Designing a nanobody against the ribonuclease P protein component

How can a binder cover a surface where greasy side chains lie among positive charges? This site on the ribonuclease P protein component from the Patescibacteria group mixes aromatic and aliphatic residues with lysines and arginines, spread over helices, strands and loops. Burying the nonpolar groups is generally favorable, but taking water away from their charged neighbors has a cost.

Target sequence: MSLKISCLTKGKDFDQIFKCGRSYYSSYFGLKILPSQTETSRLGIVISGKVSKKARERNQLKRRIREFFRLEIGKLKPGYDFLVIALPGAADKKYRDMVALLRQSLDRLKLLK

Starting nanobody: EVQLVESGGGLVQPGGSLRLSCAASGFTSPIRIDSWVRQAPGKGLEWIGRILPYDITYYNPSLKSLVTISRDNSKNTLYLQMNSLRAEDTATYYCARNVPGPDGVINFNILKADYWGQGTTVTVSS

Computed backbone of the complex, before any changes:
Amino acid sequence: MSLKISCLTKGKDFDQIFKCGRSYYSSYFGLKILPSQTETSRLGIVISGKVSKKARERNQLKRRIREFFRLEIGKLKPGYDFLVIALPGAADKKYRDMVALLRQSLDRLKLLK
Amino acid sequence: EVQLVESGGGLVQPGGSLRLSCAASGFTSPIRIDSWVRQAPGKGLEWIGRILPYDITYYNPSLKSLVTISRDNSKNTLYLQMNSLRAEDTATYYCARNVPGPDGVINFNILKADYWGQGTTVTVSS
Repeated sequence: MSLKISCLTKGKDFDQIFKCGRSYYSSYFGLKILPSQTETSRLGIVISGKVSKKARERNQLKRRIREFFRLEIGKLKPGYDFLVIALPGAADKKYRDMVALLRQSLDRLKLLK
Repeated sequence: EVQLVESGGGLVQPGGSLRLSCAASGFTSPIRIDSWVRQAPGKGLEWIGRILPYDITYYNPSLKSLVTISRDNSKNTLYLQMNSLRAEDTATYYCARNVPGPDGVINFNILKADYWGQGTTVTVSS
């Protein structure tokens, strides 16, 4: 099984994860998961317009979320699609606080090996 | 006792607009996912859309230009605004809710919600 993660990029990919699966909402992130239709895990990121009006801040947050998953993919159960939804206040969190919240969510969703 | 109650259905002319309401009572969790679903006579269930925490909405692509889902948390009420109605929009309209289980996880199939309303009927006369 590949230890790489691909990006969710198309509306068809989003349709399934919005219709089915499991979700957990922490204070600053919603995490939705669904078994992947491929063997490769995929990551989508949605940043609410209420998180930041500044494109630079939204892009920095996306980079941090992608980096978290890149570093953690080997510790996760394979074959899942992940959708991270950033909520108001998420852009103000330090990287370590974001990591803690995302790991909590993955643990609650039973995705840690 | 938890309850979802739809209202606002009735007879409407083609091209008209209608706002449906769904009053929620007895629920304790502030985290939930709400949906609108409809069933035309003799047909299966068709999802319309859903509203996630922080009012993030997702719509059936075939309906998204015609509908808007919103809610007013102070009134515990979910809304469906429908515009440019046509005869094929004649259906019973249901609201539905998914809530976290004991582990904090929301399990979801858009047509298999934890709670359903009784429905309100919309008839679009041709």

Nothing here is measured: the structures are computed, and every effect on binding reflects how a prediction model rates the interface. Residues are numbered sequentially along each chain, without an antibody numbering scheme. Mutations are always in the binder. Each candidate is made from, and compared with, the best design so far, called the incumbent.

1. What does Asp103→Asn do in CDR3? Prediction: it greatly impairs binding. Binder Asp103 only grazes target Tyr24 and Arg108, yet with the neutral amide the nanobody cannot be placed reliably. Attraction to a positively charged surface may matter, though such light contacts hardly explain so large an effect.

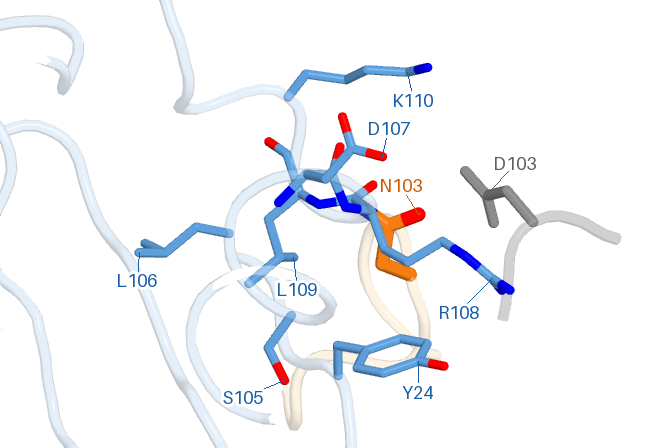
Asp103→Asn laid onto the incumbent's pose, with the old side chain gray, the new one orange, and target residues, including Tyr24 and Arg108, blue. Dashes in these pictures mark polar contacts in a single prediction; the text goes by what most predictions agree on, which may be fewer bonds.

2. How does Tyr54→Ile fare in CDR2? Prediction: it ranks lower. The tyrosine rests against target Leu87 and Pro88, whereas the isoleucine meets target Tyr25 in a different binding pose. The branched side chain apparently cannot stand in for the ring within the original arrangement.

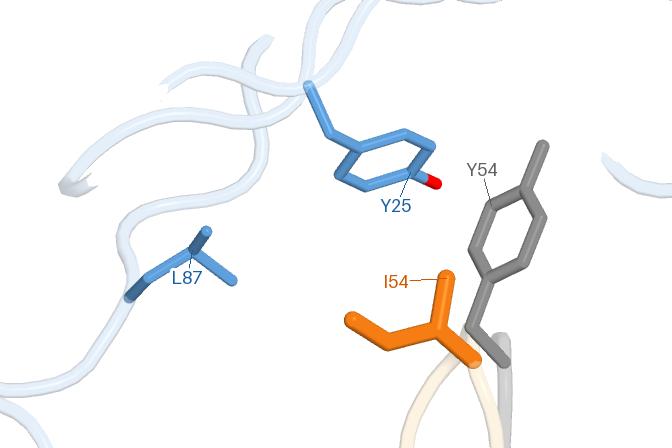
Tyr54→Ile near target Tyr25 and Leu87, with the old binder laid onto the new pose.

3. What follows from Phe108→Lys in CDR3? Prediction: the candidate ranks far lower. Binder Phe108 lies against target Lys19 and Cys20 and forms a main-chain hydrogen bond with target Gly21. With lysine, no dependable pose emerges, plausibly because another positive charge is unwelcome among the target's own.

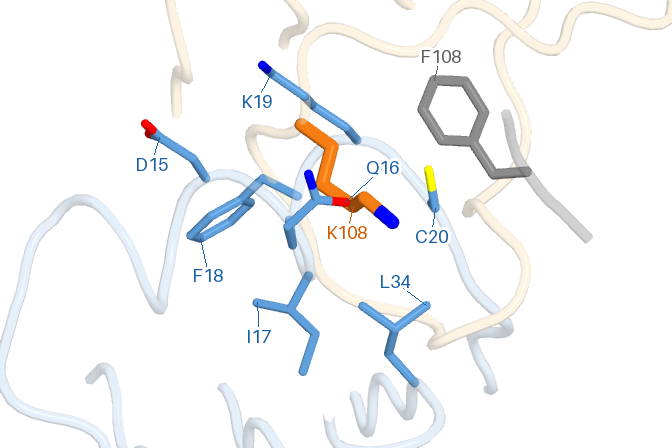
Phe108→Lys on the incumbent's pose, near target Phe18, Lys19 and Cys20.

4. What about Tyr54→Leu + Asp55→Gly + Phe108→Asn + Asn109→Thr? Prediction: binding is severely impaired. Two rings that provide packing are replaced, along with binder Asp55, which brushes target Lys50, and binder Asn109, which brushes target Lys19 and Cys20. The resulting pose is uncertain, and no single mutation can be blamed.

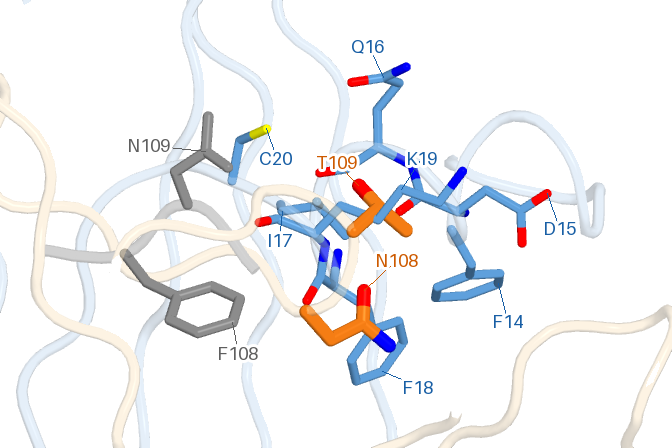
Phe108→Asn + Asn109→Thr on the incumbent's pose, near target Phe18, Lys19 and Cys20.

5. How does Ile106→Phe in CDR3 compare? Prediction: it ranks far below the incumbent. Binder Ile106 pairs its backbone with that of target Ser23, while the candidate has no trustworthy placement. Phenylalanine has the same backbone groups, so its bulk, or the loss of isoleucine's preference for an extended chain, may disturb the pairing.

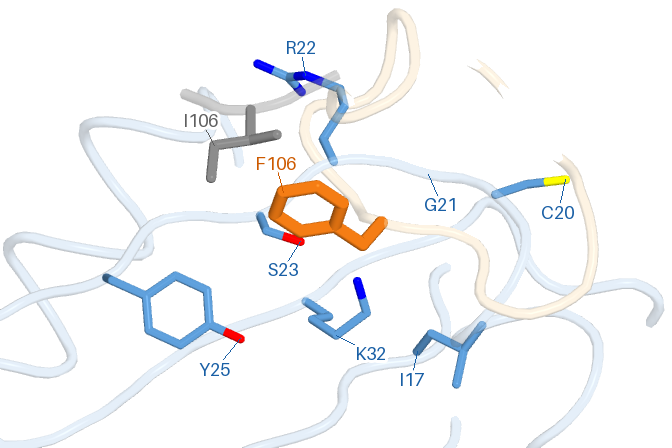
Ile106→Phe on the incumbent's pose, near target Arg22, Ser23 and Tyr25.

6. What happens with Tyr54→Gly? Prediction: binding improves, and this candidate becomes the incumbent. Packing against target Leu87 and Pro88 gives way to faint contact with target Ser48 and Leu87. In exchange, binder Asp55 gains a salt bridge to target Lys50, and binder Ile56 settles against target Val46. Glycine's small size and flexibility probably let these neighbors approach.

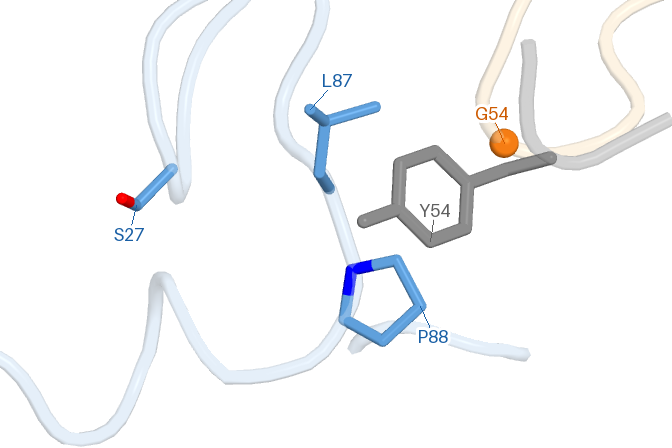
Tyr54→Gly beside target Ser27, Leu87 and Pro88.

7. Where does Pro53→Glu + Gly54→Lys + Asp55→Lys + Phe108→Leu rank? Prediction: far lower, with no reliable pose. In the incumbent, binder Pro53 contacts target Tyr25, and binder Phe108 contacts target Lys19 and Cys20. Reversing the charge of binder Asp55, the partner of target Lys50, is a plausible cause, but the four effects cannot be separated.

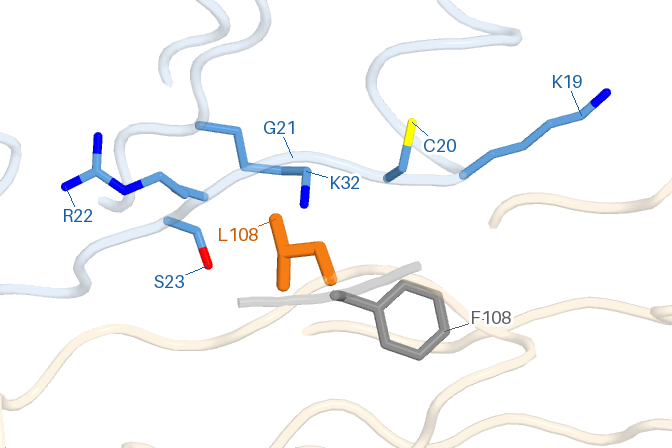
Phe108→Leu on the incumbent's pose, near target Lys19, Cys20, Gly21 and Lys32.

8. What is the effect of Gly104→Arg in CDR3? Prediction: it strongly impairs binding. The glycine skims target Ser23 and Tyr24, and with arginine the complex is no longer modelled with confidence. The loop may need glycine's compactness or backbone freedom, and the added positive charge could also hurt.

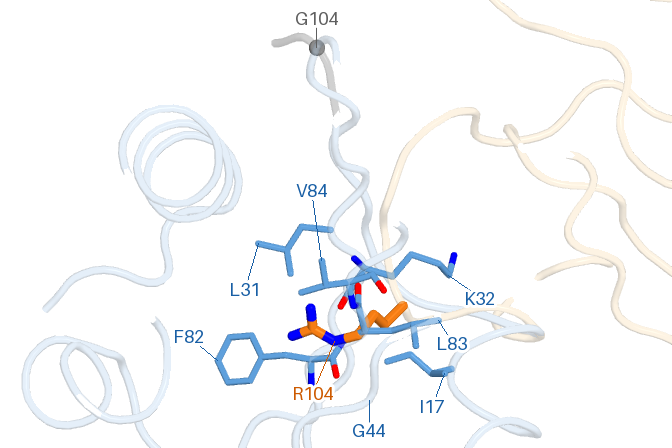
Gly104→Arg on the incumbent's pose, with target Ile17, Leu31, Lys32 and Phe82.

9. How does the charge reversal Arg50→Glu fare in CDR2? Prediction: it ranks higher and is carried forward. Arginine donates a hydrogen bond to the backbone of target Phe18, whereas glutamate simply rests against that residue. In the starting model, binder Arg50 lies near target Lys32, so relief of repulsion may outweigh the lost bond.

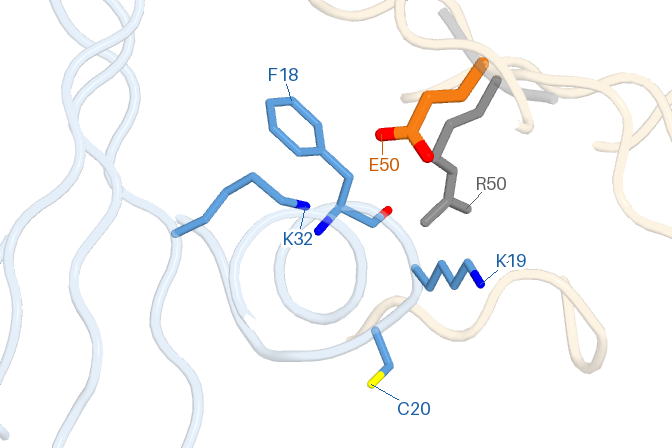
Arg50→Glu beside target Phe18, Lys19, Cys20 and Lys32.

10. What does Asn109→Asp do in CDR3? Prediction: binding is greatly impaired. Both side chains make only glancing contact with target Lys19 and Cys20, and binder Asp103 even gains a backbone hydrogen bond to target Arg108. The contacts do not explain this result.

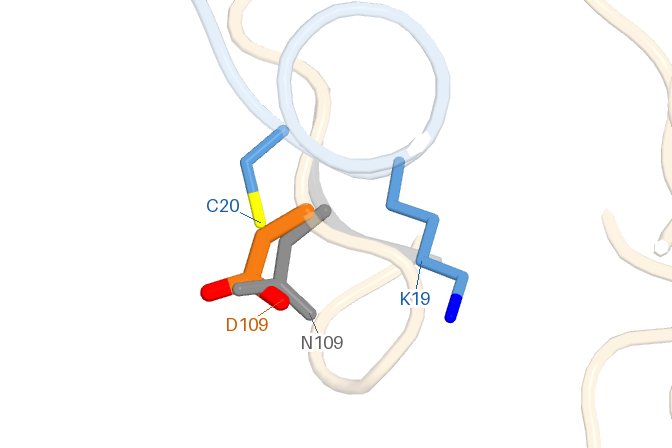
Asn109→Asp beside target Lys19 and Cys20.

11. What comes of Glu50→Arg + Leu52→Phe + Phe108→Asp + Leu111→Asp? Prediction: the combination improves binding and becomes the incumbent. Binder Asp108 keeps the main-chain bond to target Gly21 and trades packing on target Lys19 for Gly21 and Arg22. It also hydrogen-bonds to target Ser23 and forms a salt bridge with target Lys32. Binder Arg50 bonds to the backbone of target Phe18 and Lys19, binder Phe52 touches target Lys32 as well as Phe18, and binder Asp111 makes no lasting contact. Hydrogen bonds also appear from binder Asp103 to target Arg108 and from binder Asn109 to target Gly21. An acid beside target Lys32 might make the returning arginine easier to accommodate, but the gain belongs to the whole set.

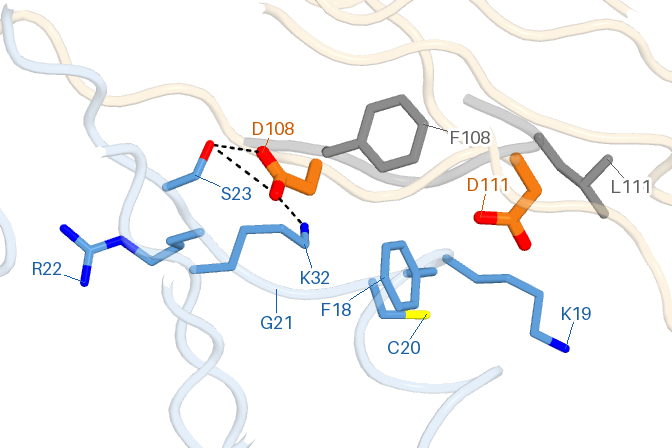
Phe108→Asp + Leu111→Asp, with target Gly21, Arg22, Ser23 and Lys32.

12. How does Asp55→Gln in CDR2 compare? Prediction: it ranks far lower. The salt bridge to target Lys50 disappears, and glutamine finds no stable partner. The pose shifts, and binder Asp108 loses its packing against target Gly21, suggesting that the charge pair helps position the whole nanobody.

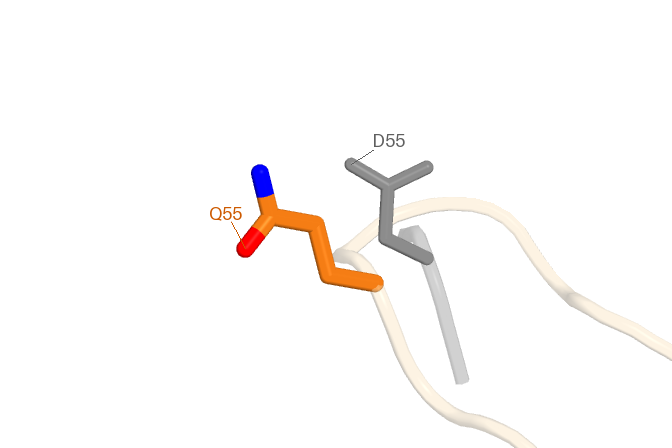
Asp55→Gln, with the old binder laid onto the new pose and no target residue close enough to draw.

13. What about Pro102→Asp in CDR3? Prediction: binding is essentially unchanged, and the incumbent stays. Neither residue holds a steady contact with the target. Elsewhere, binder Leu45 meets target Leu3 and binder Asn109 meets target Cys7, without evident benefit.

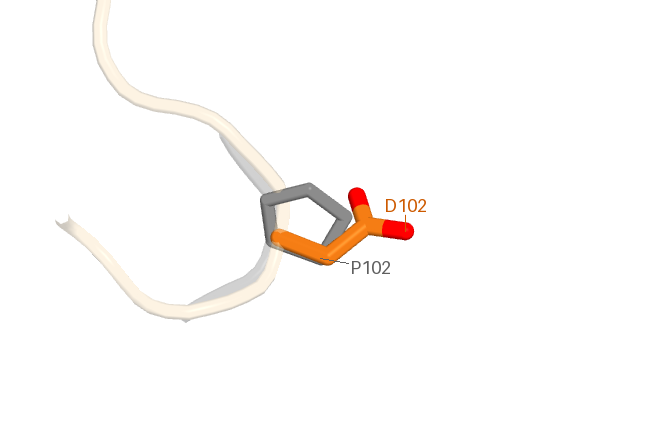
Pro102→Asp, with no target residue close enough to draw.

14. What happens with Arg50→Trp? Prediction: it sharply impairs binding. Tryptophan keeps the hydrogen bond to the backbone of target Phe18 and lies against Phe18 and Lys19, but it loses the bond to the Lys19 backbone. Binder Asn109 also loses its bond to target Gly21. The added packing seems a poor exchange for this polar network, and since glutamate ranks well in an earlier setting, the ring's bulk may be part of the problem.

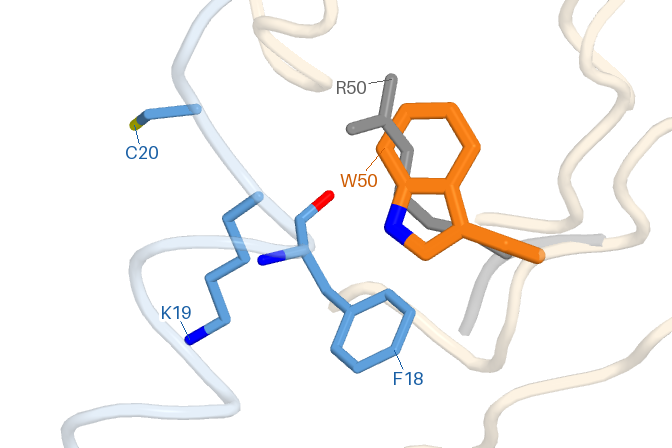
Arg50→Trp beside target Phe18, Lys19 and Cys20.

15. Where does Asp108→Trp rank? Prediction: far below the incumbent. The ring spreads over target Cys20 through Ser23 and Lys32, and the main-chain bond to target Gly21 survives. However, the hydrogen bond to target Ser23 and the salt bridge are gone, as are the bonds from binder Arg50 to target Phe18 and from binder Asn109 to target Gly21. Broader contact apparently cannot replace matched polar partners.

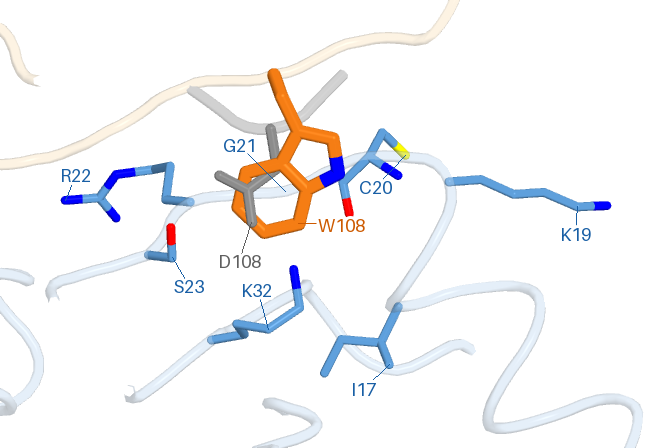
Asp108→Trp among target Cys20, Gly21, Arg22, Ser23 and Lys32.

16. What does the reversion Phe52→Leu do in CDR2? Prediction: it ranks about level, so phenylalanine stays. Leucine keeps the contact with target Lys32 and gives up the one with target Phe18. The ring therefore seems dispensable and is unlikely to be the main source of the gain in candidate 11.

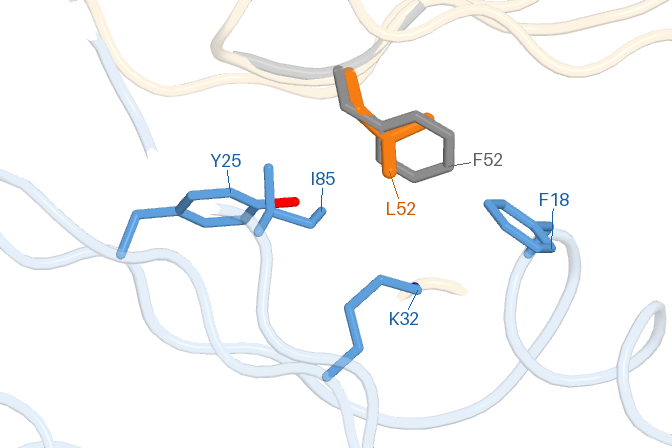
Phe52→Leu near target Phe18, Tyr25, Lys32 and Ile85.

17. How does Asn109→Asp fare on the present incumbent? Prediction: it makes little difference and is not kept. Like asparagine, aspartate touches target Cys20 and hydrogen-bonds to the backbone of target Gly21, and it adds contact with target Cys7. The same mutation is very costly in candidate 10, so its effect evidently depends on the surrounding binder residues.

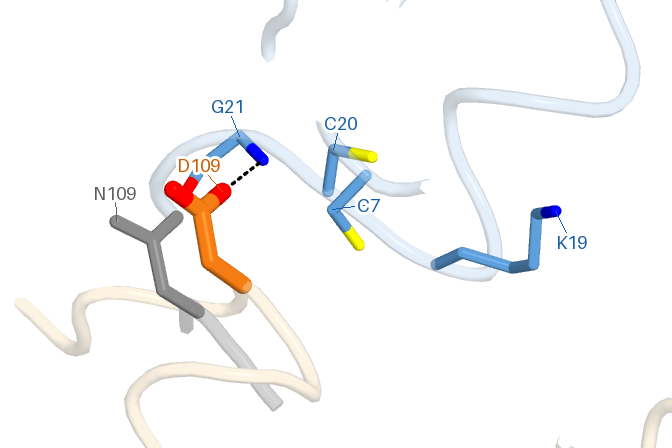
Asn109→Asp beside target Cys7, Lys19, Cys20 and Gly21.

18. What follows from Tyr58→Val in CDR2? Prediction: binding stays about the same, and tyrosine is retained. The ring lies against target Phe14 and Phe18, while valine reaches only Phe18. A smaller nonpolar contact appears sufficient here.

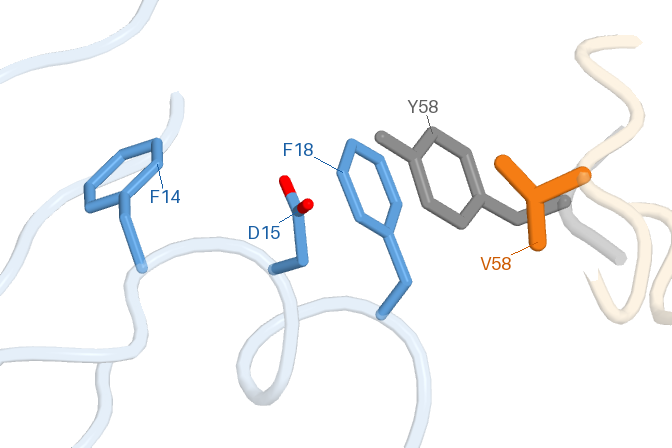
Tyr58→Val near target Phe14, Asp15 and Phe18.

19. What is the effect of Asp108→Leu? Prediction: it impairs binding. Leucine contacts target Cys20 through Ser23 and Lys32 and preserves the main-chain bond to target Gly21, but its side chain can form neither the hydrogen bond nor the salt bridge. Binder Asp103 also loses its backbone bond to target Arg108. Because leucine roughly resembles aspartate in shape, the comparison points to the value of the carboxylate itself.

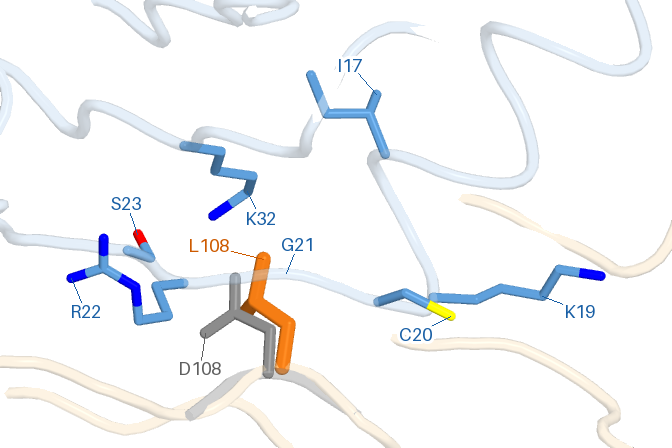
Asp108→Leu among target Cys20, Gly21, Arg22, Ser23 and Lys32.

The best design overall is candidate 11, which ranks far above the start and has a confidently predicted interface. It carries Leu52→Phe + Tyr54→Gly + Phe108→Asp + Leu111→Asp, with position 50 back at its original arginine.

Final sequence: EVQLVESGGGLVQPGGSLRLSCAASGFTSPIRIDSWVRQAPGKGLEWIGRIFPGDITYYNPSLKSLVTISRDNSKNTLYLQMNSLRAEDTATYYCARNVPGPDGVINDNIDKADYWGQGTTVTVSS

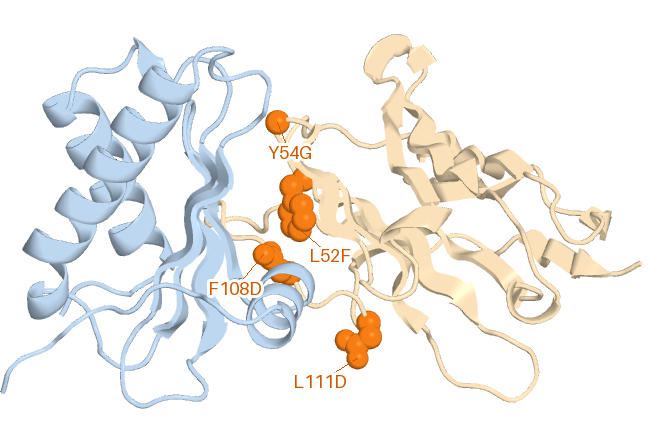
The whole final complex, with the target pale blue, the binder pale orange, and side chains that differ from the start as orange spheres.

What, then, does this target want from a binder? The predictions favor acids placed at particular lysines: binder Asp55 at target Lys50, and binder Asp108 at target Lys32, where it also bonds to target Ser23. Every single replacement tried for either acid ranks lower. Negative charge does not help everywhere, since adding it at binder position 102 or 109 brings no gain.

They also favor hydrogen bonds to the target's backbone. Binder Ile106, Asp108 and Ile110 pair their main chains with target Ser23, Gly21 and Lys19, supported by binder Arg50 and Asn109. Glycine is the preferred residue among those tried at binder position 54, and binder Asp103 and Gly104 are best kept despite their light initial contacts.

Nonpolar packing surrounds this polar core. Binder positions 52 and 58 each tolerate a smaller hydrophobic side chain. Binder Ile31 and Pro53 cover target Tyr25, binder Ile56 meets target Val46, and binder Val105 meets target Arg22 and Leu109, although none of these is tested alone.

The predictions argue against new positive charge at binder positions 104 and 108, tryptophan at 50 or 108, phenylalanine at 106, and giving up a well-placed salt bridge for more hydrophobic contact.